# Minibinder edits against an AbiEi antitoxin domain protein

The target was the bacterial "transcriptional regulator AbiEi antitoxin N-terminal domain-containing protein".

Target sequence: MNFTASSILPENLGLISYEEKNYSVNISAPERAFLECLHLAPEKLDLVECYQVMEALTTLRPKLLQSLLEQCGSIKVTRLFLYMADKAGHDWYKHLDQSKFDIGKGSRTITQGGVYVPEFQIIVPVELVTL

Starting binder: MRLFASRGDRFGWLEEAYEEFREEGDVDPEEFRRAFVEKLAEYIEEARREGMSEEEIEEDVILARVYFAALYESFKRLRAERARRA

The predicted pose of the binder on its target:
């Protein structure tokens, strides 16, 4: 079983292979897993829940994050990641060179009826902003 | 930890595994990871047998992976805390 494909990330970066007698599976390293999760948001999962996961991810590896984000094909995912990482304030966030990321142009409405966050030019739920 | 509450019934197996490892206390975090991988493979097989689409399975796998990432961090912190108190 191979669950490596995401339309927004390089095929082999941040994957860990497990091969056992009766199965073979690739799992995403936490850095990749979080970005894949944001790709499904907000339609398949709540942004506040995504942020709660971000708060827990205190030991992410900045070199792997840098490589993933430089190659990320989704402006939505990139902006949401940076917003949530900045909000959480983890030590690894400080080591990212954001000038290398494609953040696109213009504002992005993530949530209808939300609040505009000027620094990241996104519209997100008020519940997330007030955390 | 209350993560992905709207999906709790699909990931009860992951929460159960976490609680078992949490109670044992001195188990290597890599053992928790191996248990996750095994249960994920079982979940995928069962999902296919139940007729879930490959798209639905992929989405559930993505969510399970990120939920595991959060639980794994929590397990590591708990284990480190217990080692300091021993």

All structures and outcomes here were computed, and none was measured.

Mutant 1. Phenylalanine in place of Leu3, with glutamate in place of Arg77, made no predicted difference. In the binder's opening loop, Phe3 lay against the target's Gln52 and Val53, as leucine had. In helix 3, Glu77 gave up arginine's hydrogen bond to the backbone of target Ala56, which suggested that this bond was dispensable.

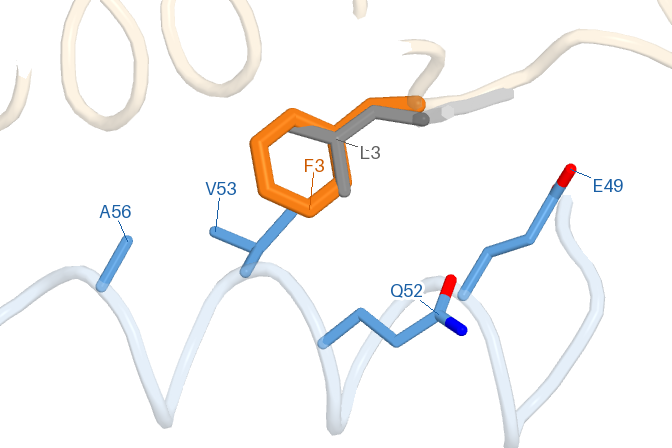
Phenylalanine in place of Leu3 near target Gln52 and Val53, with the old side chain gray, the new one orange and target residues blue. Only one of the repeated predictions is pictured each time, with dashes for its possible hydrogen bonds; the text goes by what most predictions agree on, which may be fewer bonds.

Mutant 2. Isoleucine in place of Ala41 and leucine in place of Ile62 brought a large predicted loss. Ile41, in helix 2, reached target Val25 as well as Tyr23. Leu62, in helix 3, added target Ala33 and Cys37 to Glu36 and Leu40. However, binder Val37, Leu63 and Arg65 lost contacts, so the new shapes may have displaced their neighbors. Neither edit was tested alone.

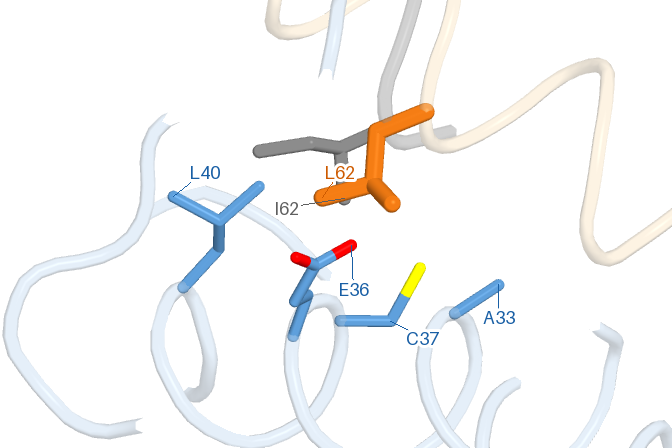
Leucine in place of Ile62, with target Ala33, Glu36, Cys37 and Leu40.

Mutant 3. Alanine in place of Glu73 gave a predicted loss. From helix 3, glutamate had rested on target Leu57 and hydrogen-bonded to Thr59, whereas alanine only grazed Ala56. A methyl group was probably too short to reach this target loop.

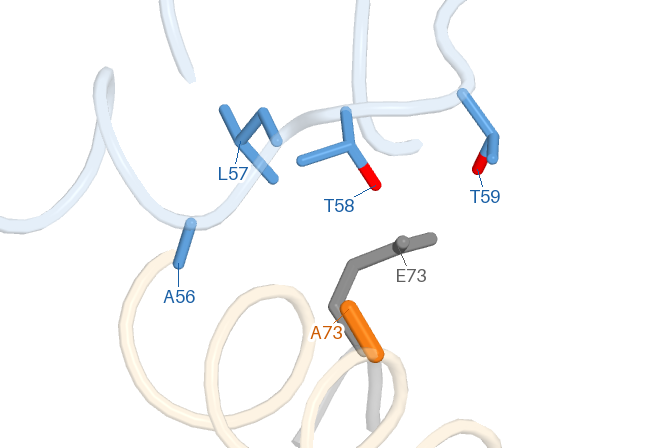
Alanine in place of Glu73, with target Ala56, Leu57 and Thr59.

Mutant 4. With lysine in place of Arg33, the prediction held steady. This helix 2 residue still lay against target Tyr18 but no longer hydrogen-bonded to it, so contact with the ring seemed sufficient. The starting binder remained the best design so far.

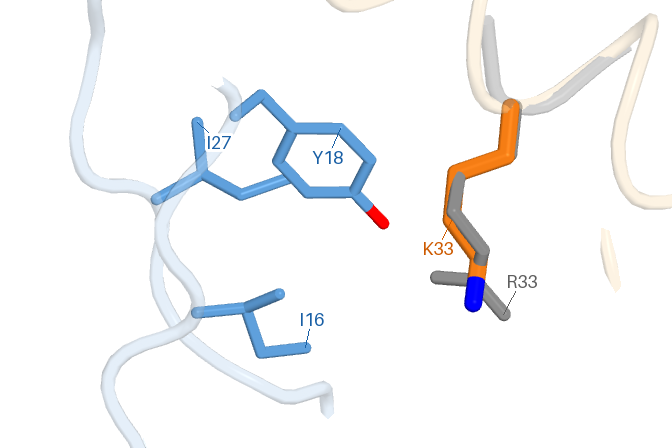
Lysine in place of Arg33, with target Ile16, Tyr18 and Ile27.

Mutant 5. Asparagine in place of Arg7 produced a predicted gain. Arginine, in the opening loop, had only brushed target Lys44, while asparagine hydrogen-bonded to that residue's backbone. Binder Ser6 gained contact with target Leu45 and a hydrogen bond to Asp46. A short, neutral amide probably let the two loops settle together, and it removed a positive charge near the lysine. This became the best design so far, and Asn7 was carried forward.

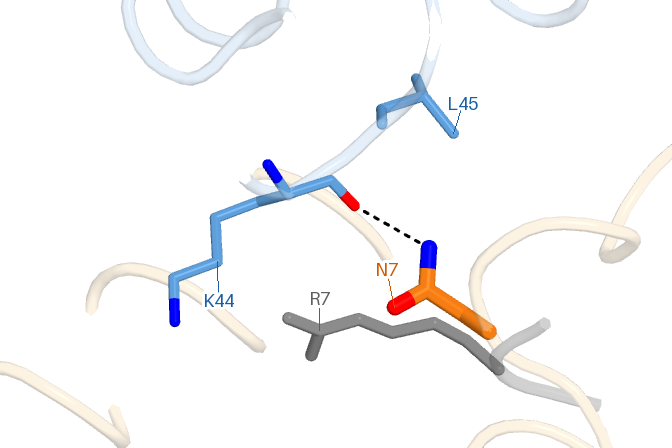
Asparagine in place of Arg7, with target Lys44 and Leu45.

Mutant 6. Lysine in place of Arg34 left the prediction unchanged and was not kept. Arginine had made only glancing contact with target Tyr23 from helix 2, and lysine had no lasting partner. The position appeared to contribute little.

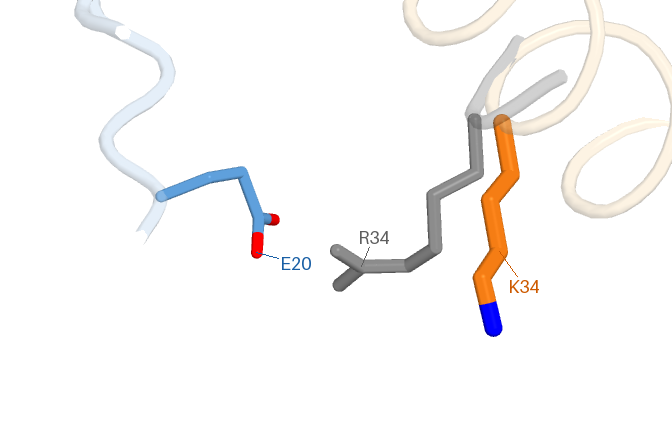
Lysine in place of Arg34, with target Glu20.

Mutant 7. Phenylalanine in place of Glu73 gave neither a predicted gain nor a loss. The hydrogen bond to target Thr59 disappeared, but the ring covered Pro30, Leu57, Thr59 and Leu60. Set beside the alanine result, this suggested that broad nonpolar contact could stand in for the bond. Glu73 stayed.

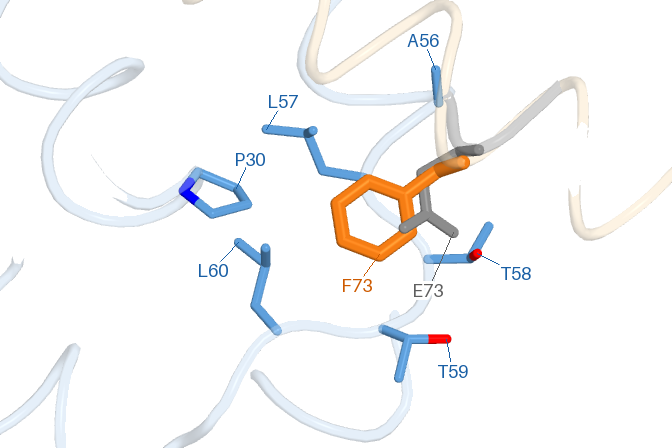
Phenylalanine in place of Glu73, with target Pro30, Leu57, Thr59 and Leu60.

Mutant 8. Asparagine in place of Glu59 was neutral in the prediction and was dropped. This helix 3 residue kept its contact with target Leu40 but lost its salt bridge to Lys44. The charge pair may have been worth little, or a hydrogen bond gained between binder Arg77 and the backbone of target Ala56 may have compensated.

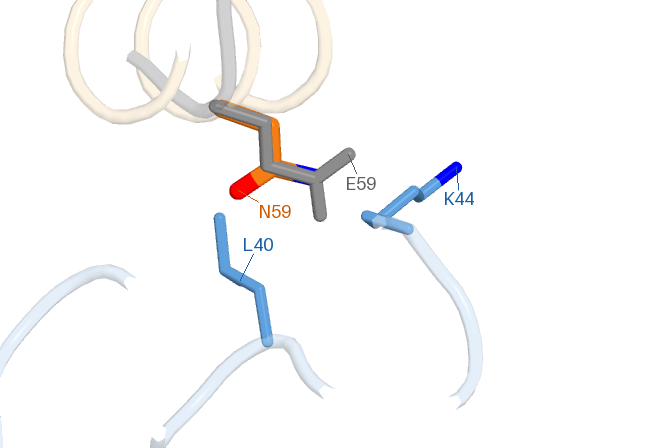
Asparagine in place of Glu59, with target Leu40 and Lys44.

Mutant 9. For lysine in place of Ala5, no change was predicted. Both residues hydrogen-bonded to target Glu49 through the backbone of the opening loop, an interaction that needs no particular side chain. Lysine formed no salt bridge despite the nearby acid, and binder Tyr67 lost its packing against Glu49. Ala5 was retained.

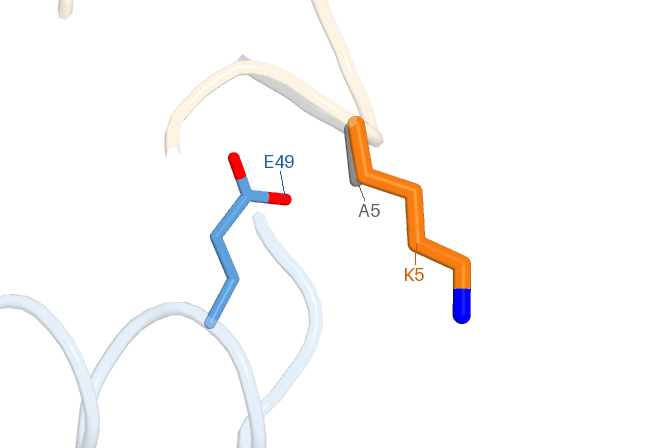
Lysine in place of Ala5, with target Glu49.

Mutant 10. Isoleucine in place of Val66 and threonine in place of Ala69 led to a predicted loss. Ile66 added target Val53 to valine's partners Ala33, Phe34 and Cys37, and Thr69 stayed on Pro30. Further along helix 3, binder Glu73 lost its hold on target Leu57 and Thr59. Extra bulk from either edit may have shifted the helix away from that loop.

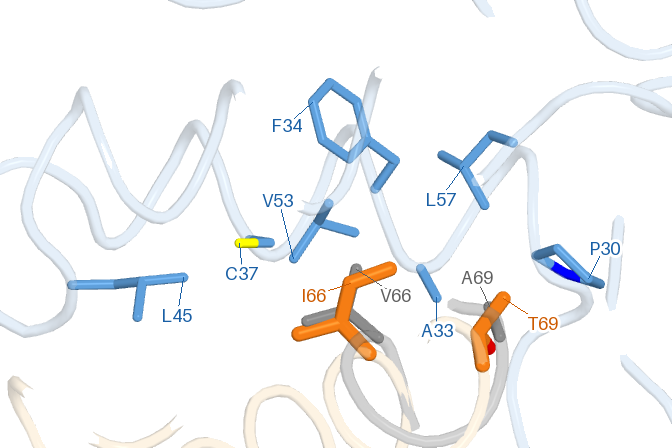
Isoleucine in place of Val66 and threonine in place of Ala69, with target Pro30, Ala33, Phe34, Cys37 and Val53.

Mutant 11. Lysine in place of Arg33, together with histidine in place of Ala41, yielded a predicted gain. Both helix 2 positions kept their partners, target Tyr18 and Tyr23 respectively. Elsewhere, binder Arg65 gained contact with target Pro30, while binder Val37, Val66 and Ala69 lost contacts. Lys33 alone had been neutral before Asn7 was present, which tentatively pointed to His41, whose ring offers tyrosine more surface than a methyl group does. The contacts did not settle the cause. Both edits joined Asn7 in the best design so far.

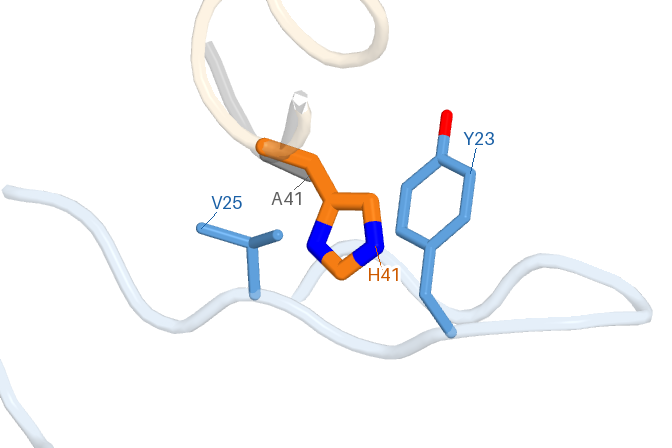
Histidine in place of Ala41, with target Tyr23 and Val25.

Mutant 12. Histidine in place of Ala5 and tryptophan in place of Glu58 had no net predicted effect. His5 kept the backbone bond to target Glu49 and also leaned on that residue. In helix 3, glutamate had only skimmed the target's N-terminal loop, whereas Trp58 lay against Phe3, Ala5 and Ser6 there and bonded to the Phe3 backbone. Binder Arg2 and Leu63 lost contacts with target Gln52 and Leu40 respectively, perhaps cancelling the benefit. Neither edit was kept.

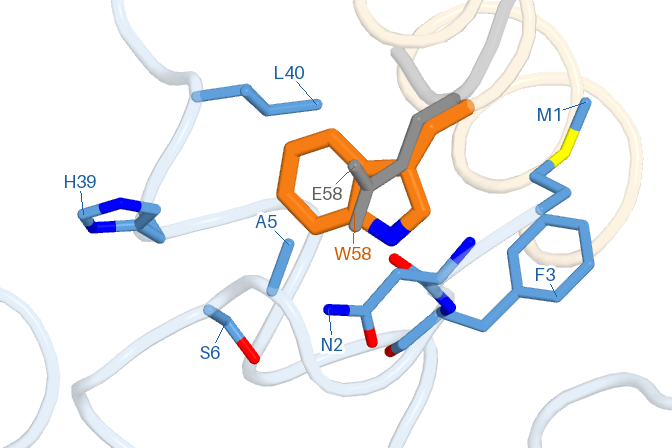
Tryptophan in place of Glu58, with target Phe3, Ala5 and Ser6.

Mutant 13. The prediction did not move with arginine in place of Glu38. Either side chain only brushed target Tyr23 from helix 2, so the reversed charge apparently had little to act on. Glu38 remained.

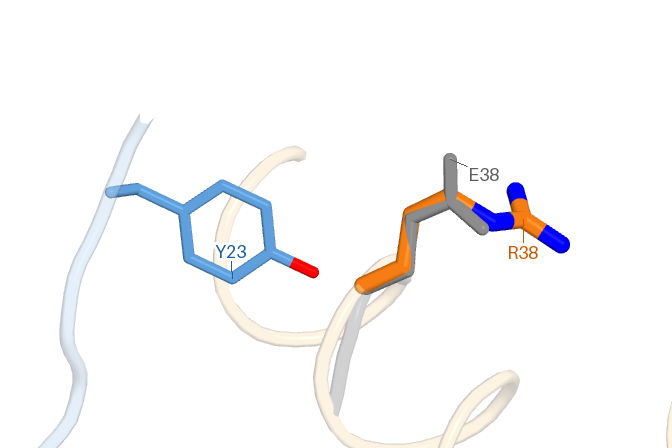
Arginine in place of Glu38, with target Tyr23.

Mutant 14. Isoleucine in place of both Ala69 and Glu73 caused a large predicted loss. Ile69 pressed on target Pro30, which alanine had only grazed, and binder Arg65 lost its contact there. Ile73 touched target Ala56 and Leu57 but, unlike glutamate or phenylalanine, missed Thr59. Crowding at 69 and insufficient reach at 73 were both plausible causes, and the pair could not distinguish them.

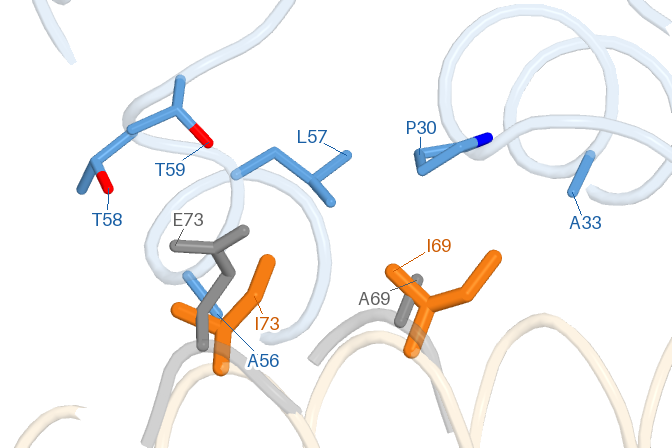
Isoleucine in place of Ala69 and Glu73, with target Pro30, Ala56, Leu57 and Thr59.

Mutant 15. Tryptophan in place of Leu63 and phenylalanine in place of Ala70 resulted in a large predicted loss. In helix 3, Trp63 kept leucine's partners, target Leu40 and Leu45, and Phe70 touched Ala56 as well as Val53. In the opening loop, binder Arg2 and Phe4 lost their backbone bonds to target Gln52 and Glu49. One or both rings may have been too large for a closely fitted surface.

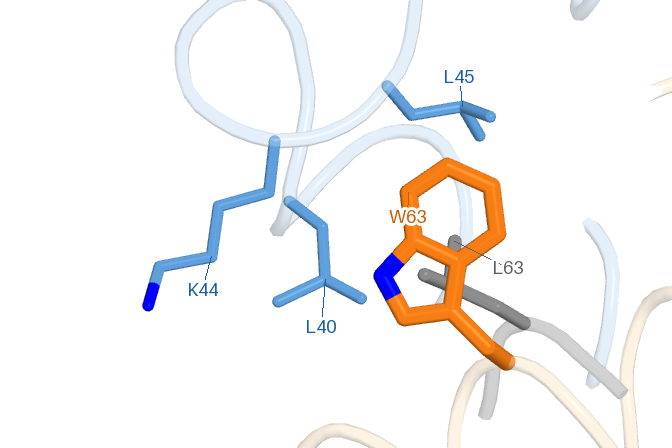
Tryptophan in place of Leu63, with target Leu40, Lys44 and Leu45.

Mutant 16. Arginine in place of Glu58 came out level in the prediction and was not adopted. It improved on glutamate's faint contact by lying against target Phe3 and bonding to the backbone of target Ala5. As in the Trp58 mutant, binder Arg2 lost its bond to target Gln52 and binder Leu63 left target Leu40, suggesting a similar trade.

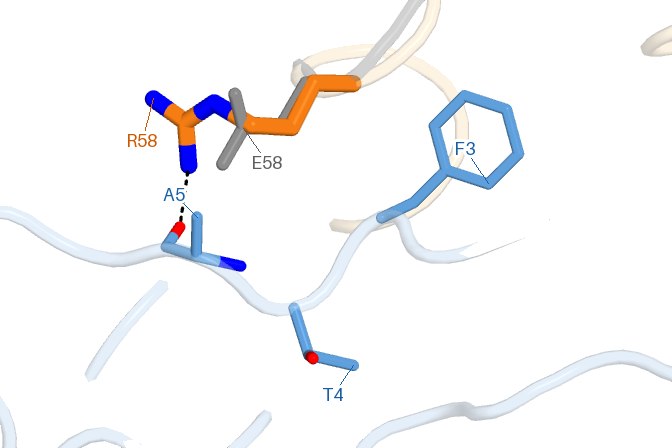
Arginine in place of Glu58, with target Phe3, Thr4 and Ala5.

The best design overall was mutant 11, carrying Asn7, Lys33 and His41. It showed a large predicted gain over the start, and its interface was modelled with confidence.

Final binder: MRLFASNGDRFGWLEEAYEEFREEGDVDPEEFKRAFVEKLHEYIEEARREGMSEEEIEEDVILARVYFAALYESFKRLRAERARRA

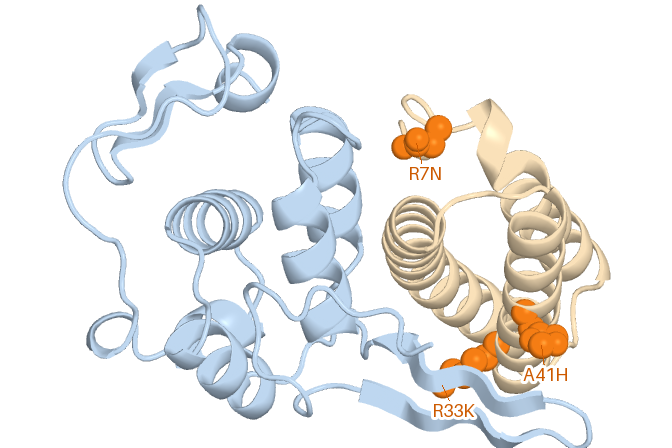
The final complex, with the target pale blue, the binder pale orange and the side chains that differ from the start as orange spheres.

Against this target, the predictions favored a central helix with modestly sized nonpolar side chains. Binder Ile62, Leu63, Val66 and Ala70 covered target Phe34, Cys37, Leu40, Leu45 and Val53, with Ala69 close to Pro30. Every paired edit that enlarged or reshaped these positions gave a predicted loss, even when the new residues touched more of the target, although no single edit was isolated. Position 73 appeared to need enough reach to meet target Thr59, through either glutamate's hydrogen bond or phenylalanine's ring, and alanine was disfavored.

In the binder's opening loop, the predictions favored asparagine at 7 for bonding to the backbone of target Lys44, beside main-chain bonds to target Glu49 and Gln52. In helix 2, they favored the combination of Lys33 against target Tyr18 and His41 against Tyr23. Binder positions 5, 34, 38, 58 and 59 tolerated the edits tried without benefit. The main thing to avoid, by these predictions, was added bulk in the middle of helix 3 that came at the expense of existing contacts.